# Reworking a minibinder against an AMMECR1 domain-containing protein

The target is an AMMECR1 domain-containing protein: MFTPQEKQYIQDLAYQSISHYFANGSPLEAPESNPSENLYKPGACFVTLTINGELRGCIGHTIPTQPLYLDIVENAFASAFSDIRFPPLSFEEFKQTEIEVSVLTEPKLLSFSSSEDFLNQLRPNIDGVIIQKGDNGATYLPQVWEDLPDKEEFLSSLCEKAGLLSDEWKSEGMKVLVYQVEKV

The starting design is a 67-residue minibinder: SPFERLVRRLYREYRRDGNPAWLRLIRLALFFARRRGYDDMGRVELSGSVYRFYDEDGRLIEEIWFA

The binder's second helix lies along the target's E74–S82 helix and neighboring loops. Its third strand pairs with the target's backbone at C58 and G60, with binder W65 nestled among target F46, I130, A138 and others. All structures and outcomes here are computed from models of the interface, not measured.

## Trial 1: R27T+F66Q

Binder R27 hydrogen-bonds to the target's F81 backbone and touches P88, while binder F66 rests on target R85. Set against the starting design, the variant is predicted to bind better and becomes the incumbent. T27 only grazes target F81 and S82, and Q66 reaches target I59 as well as R85. Neither replacement can be credited alone.

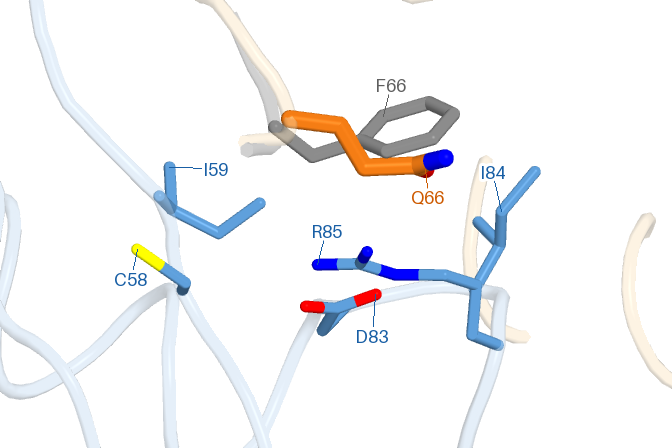
F66Q near target I59 and R85, with the old side chain gray, the new one orange and target residues blue. Here and below, any dashes link polar atoms that lie close in one sampled model; a bond that most other predictions lack is treated as absent in the text.

## Trial 2: S49H+A67L

Binder S49 hydrogen-bonds to the target backbone at G137 and K161; binder A67 sits against target F46 and C58. Predicted recognition is far poorer than the incumbent's. L67 adds target L141, but H49 loses both hydrogen bonds. That loss is a plausible cause, though the leucine may contribute.

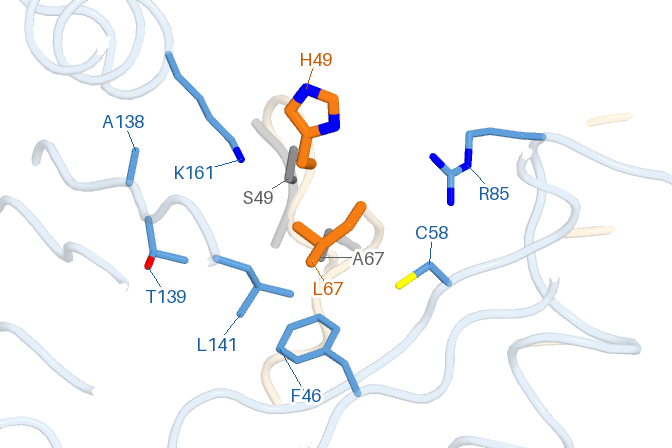
S49H+A67L among target F46, C58, L141, A138 and K161.

## Trial 3: F32E

Binder F32 leans on target E74. The replacement sharply lowers predicted affinity. E32 finds no stable contact, probably because it gives up aromatic packing and brings a negative charge near the target's glutamate.

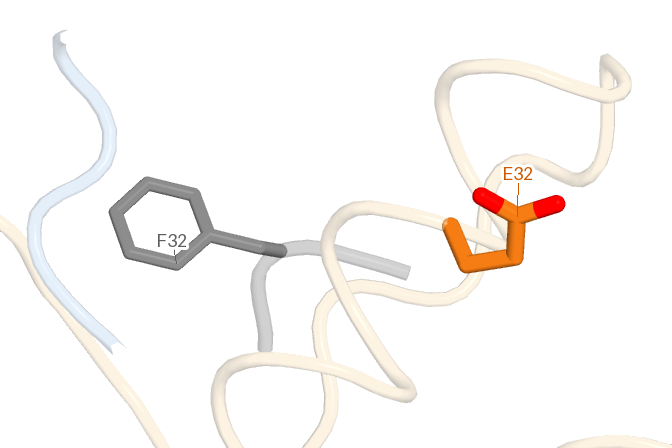
F32E, with the old binder overlaid on the new pose and no target residue near enough to draw.

## Trial 4: Q66Y

Binder Q66 touches target I59 and R85. Following Q66Y, the modelled complex shows improved binding, and the tyrosine is carried forward. It lies against target I84 and R85, where a broad ring likely covers the loop better than a flexible amide. Binder Y51 also gains a hydrogen bond to the target's S82 backbone.

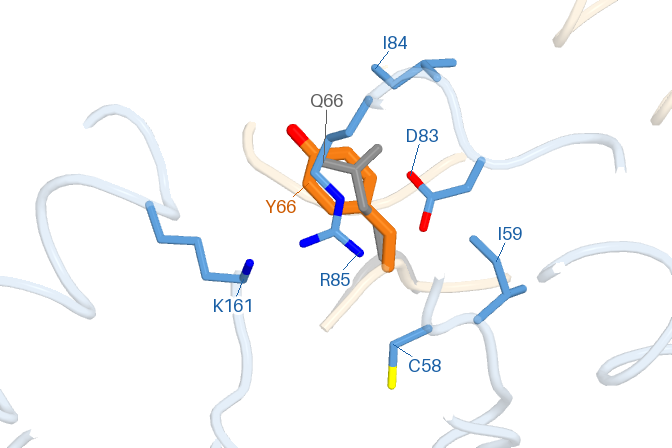
Q66Y beside target I59, I84 and R85.

## Trial 5: A21F

Binder A21 contacts target I84. Predicted engagement is reduced relative to the incumbent. F21 still reaches only I84, while binder R24 trades its packing against target S82, D83 and P88 for a hydrogen bond to the I84 backbone. The ring may be displacing its neighbor.

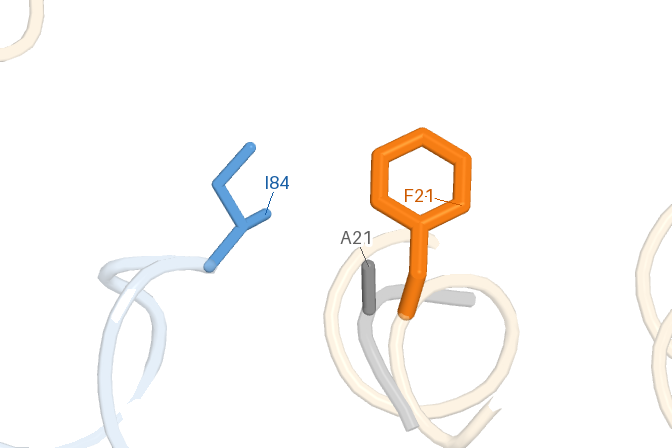
A21F next to target I84.

## Trial 6: F31L

Binder F31 sits among target P27, E74 and F77. With this replacement, computed affinity rises, giving a new incumbent. L31 keeps those partners and adds target A78, suggesting that a smaller, branched side chain settles more snugly against the helix.

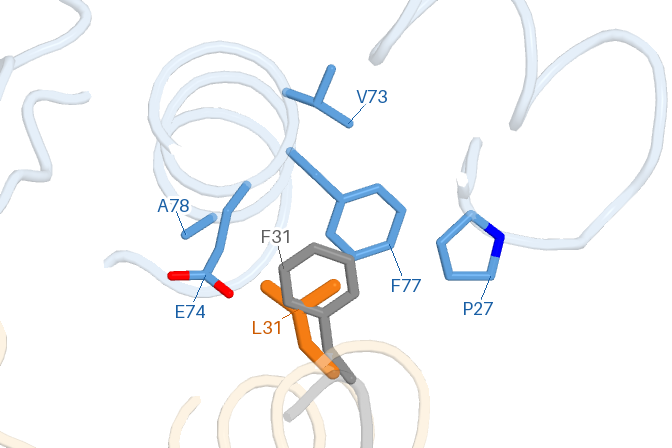
F31L among target P27, E74, F77 and A78.

## Trial 7: S49P

Binder S49 makes its hydrogen bonds to the target backbone at G137 and K161. Against the incumbent, the variant's predicted binding is inferior. P49 touches target G137, A138 and K161 but forms neither bond. Proline lacks both a backbone NH and a hydroxyl, which probably explains the decline.

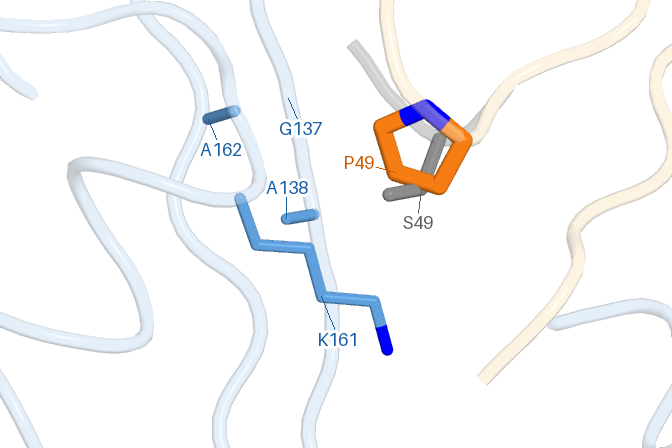
S49P near target G137, A138 and K161.

## Trial 8: L46K+R52K

Binder L46 just brushes target I84, and binder R52 lies against target D135, hydrogen-bonding to its backbone. Modelled recognition is much poorer in this variant. K46 remains marginal, and K52 all but loses D135. Lysine may lack the reach of arginine's guanidinium, but a charge at binder position 46 could also be responsible.

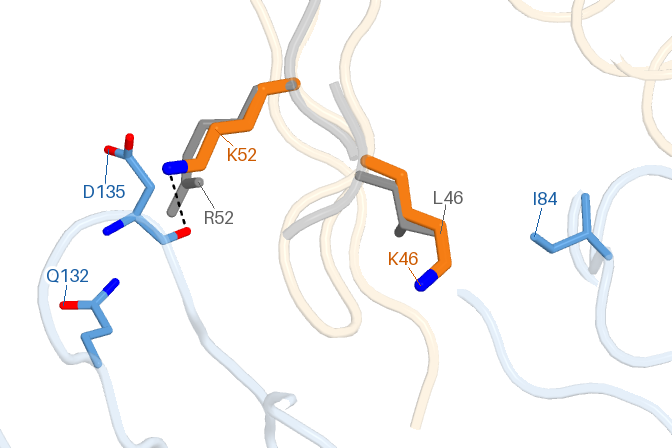
L46K+R52K with target I84, Q132 and D135.

## Trial 9: R35L

Binder R35 hydrogen-bonds to the target backbone at L28, E29 and L70, touches V73 and forms a salt bridge with E74. The replacement raises predicted affinity and joins the incumbent. L35 simply rests against target E29 and E74. The contacts alone do not explain the gain; perhaps arginine's bonds fail to repay the cost of desolvating and ordering it.

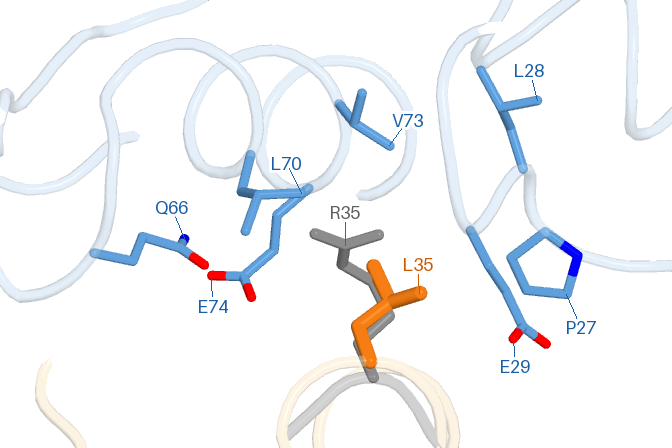
R35L near target L28, E29, L70, V73 and E74.

## Trial 10: L31Y+F32W

Binder L31 contacts target P27, F77 and A78, and binder F32 contacts target E74. After both replacements, the complex is expected to bind less well. W32 adds a hydrogen bond to E74, but Y31 misses A78, as phenylalanine did, and binder R36 loses its bond to target T65. Crowding is plausible, though the two effects cannot be separated.

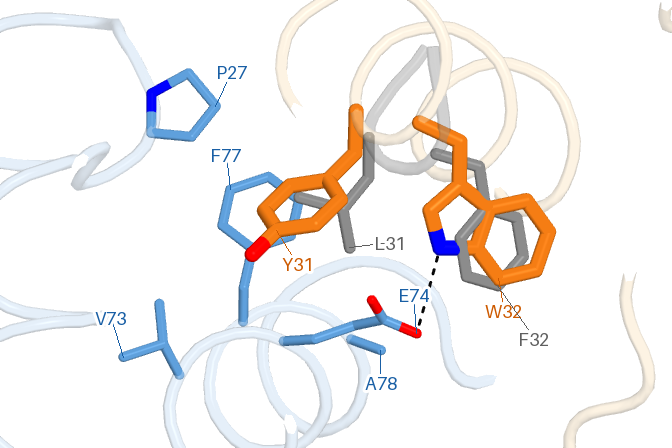
L31Y+F32W against target P27, E74, F77 and A78.

## Trial 11: G48V

Binder G48 skims target N136, G137 and K161–G163. Computed engagement drops far below the incumbent's. V48 presses against target K161–G163, but binder S49 loses its backbone bond to G137, and binder V50 loses contact there too. The loop probably needs glycine's small size or backbone freedom.

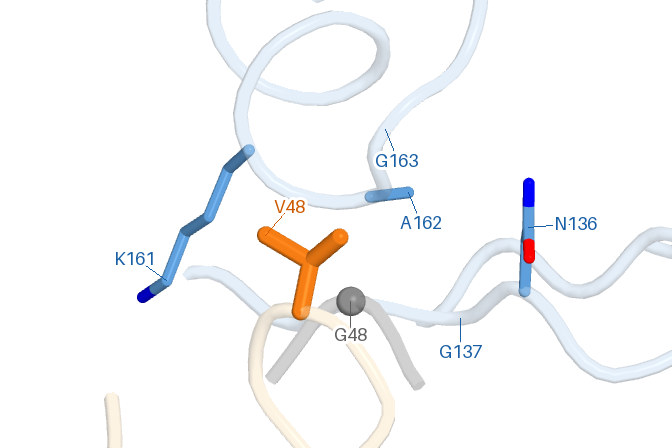
G48V near target G137, K161, A162 and G163.

## Trial 12: S47N

Binder S47 touches target D135. With asparagine here, predicted affinity holds about steady, so the incumbent stays. N47 keeps D135 and adds a backbone hydrogen bond to target G137, while binder W65 loses target Q132. These changes may offset each other.

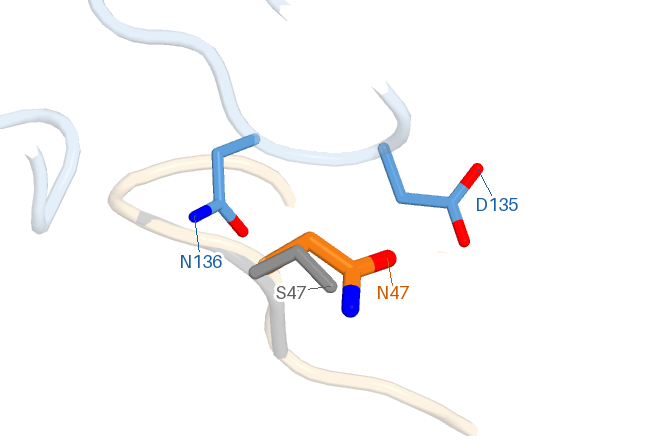
S47N beside target D135 and N136.

## Trial 13: D17T

Binder D17, in the first helix, has no persistent target contact. The variant's modelled binding is essentially indistinguishable from the incumbent's, and it is not kept. T17 likewise stays clear of the interface, which would explain the indifference.

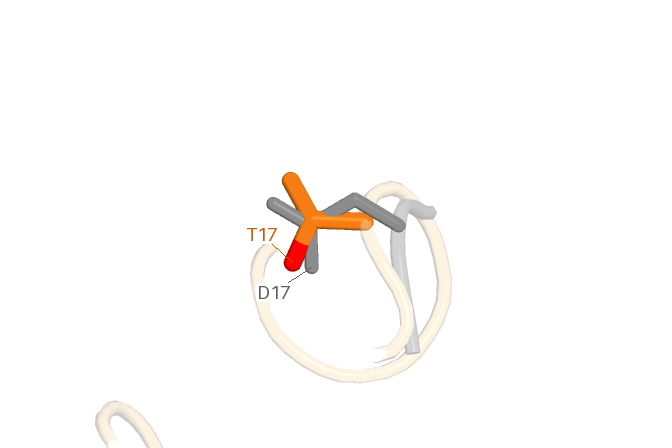
D17T, with no target residue near enough to draw.

## Trial 14: R36Y

Binder R36 hydrogen-bonds to target T65 and Q66 and forms a salt bridge with target E74. Predicted recognition is far poorer than the incumbent's. The variant cannot be placed reliably, so its contacts are unknown. Presumably a neutral, rigid tyrosine cannot replace arginine's charged network.

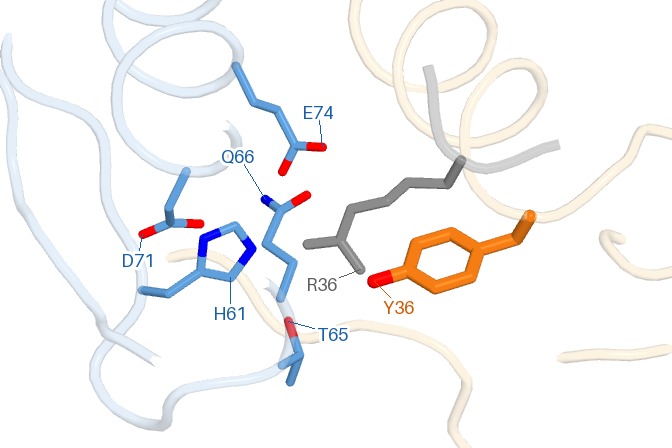
R36Y overlaid on the earlier design's pose, near target T65, Q66 and E74.

## Trial 15: E62I

Binder E62 hydrogen-bonds to target H61 but lies close to the like-charged target E74. The replacement leaves predicted affinity about unchanged and is not adopted. I62 hardly reaches H61, so relief of the repulsion may be cancelled by the lost bond.

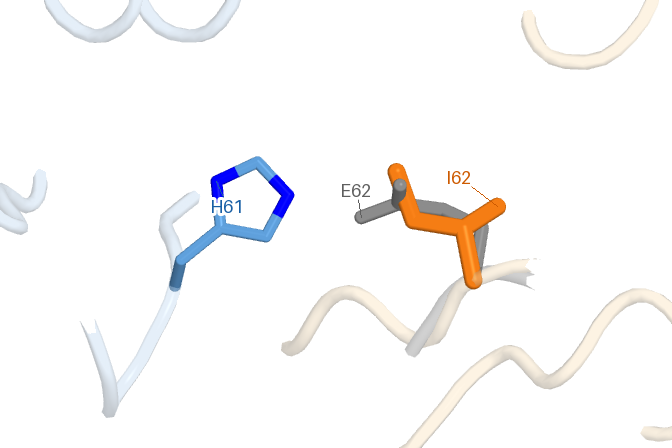
E62I beside target H61.

## Trial 16: L35F

Binder L35 rests on target E29 and E74. Following L35F, the complex shows impaired binding in the model. F35 contacts target P27, V73 and E74, while binder L31 loses P27. The ring seems to compete with its neighbor for the same surface.

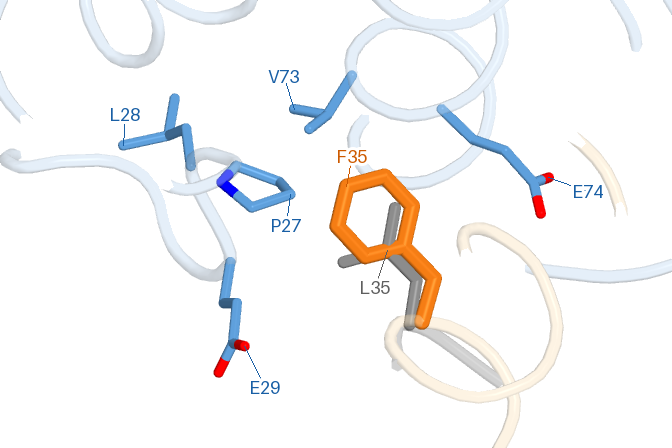
L35F among target P27, E29, V73 and E74.

## What this target wants

The best design is the one from trial 9: SPFERLVRRLYREYRRDGNPAWLRLITLALLFARLRGYDDMGRVELSGSVYRFYDEDGRLIEEIWYA

It carries R27T, F31L, R35L and F66Y, the last by way of glutamine. Its interface is confidently modelled, and it is predicted to bind far better than the starting design.

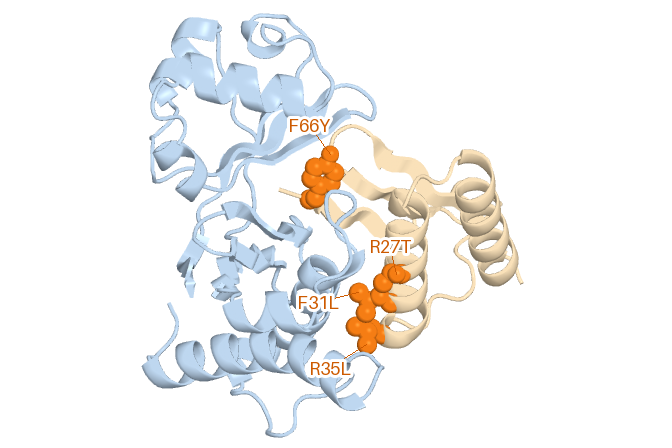
The final complex, with the target pale blue, the binder pale orange and side chains that differ from the start as orange spheres.

Along the binder's second helix, the predictions favor medium-sized hydrophobic side chains at 31 and 35, where leucine outdoes phenylalanine, and a small residue at 21. Beside target E74, they favor phenylalanine over glutamate at binder position 32 and arginine over tyrosine at 36.

On the third strand, they favor tyrosine over glutamine at binder position 66, against target I84 and R85. Binder W65 and A67 supply packing and backbone pairing, though W65 is never varied and A67 only in a pair. In the binder's loop, the predictions favor G48 and S49, preserving the backbone bond to target G137, with L46 and R52 best retained on joint evidence. Binder positions 17, 47 and 62 tolerate the replacements tried. The changes to avoid are those that crowd the helix, put an acid at binder position 32, or pull the loop from the target's backbone.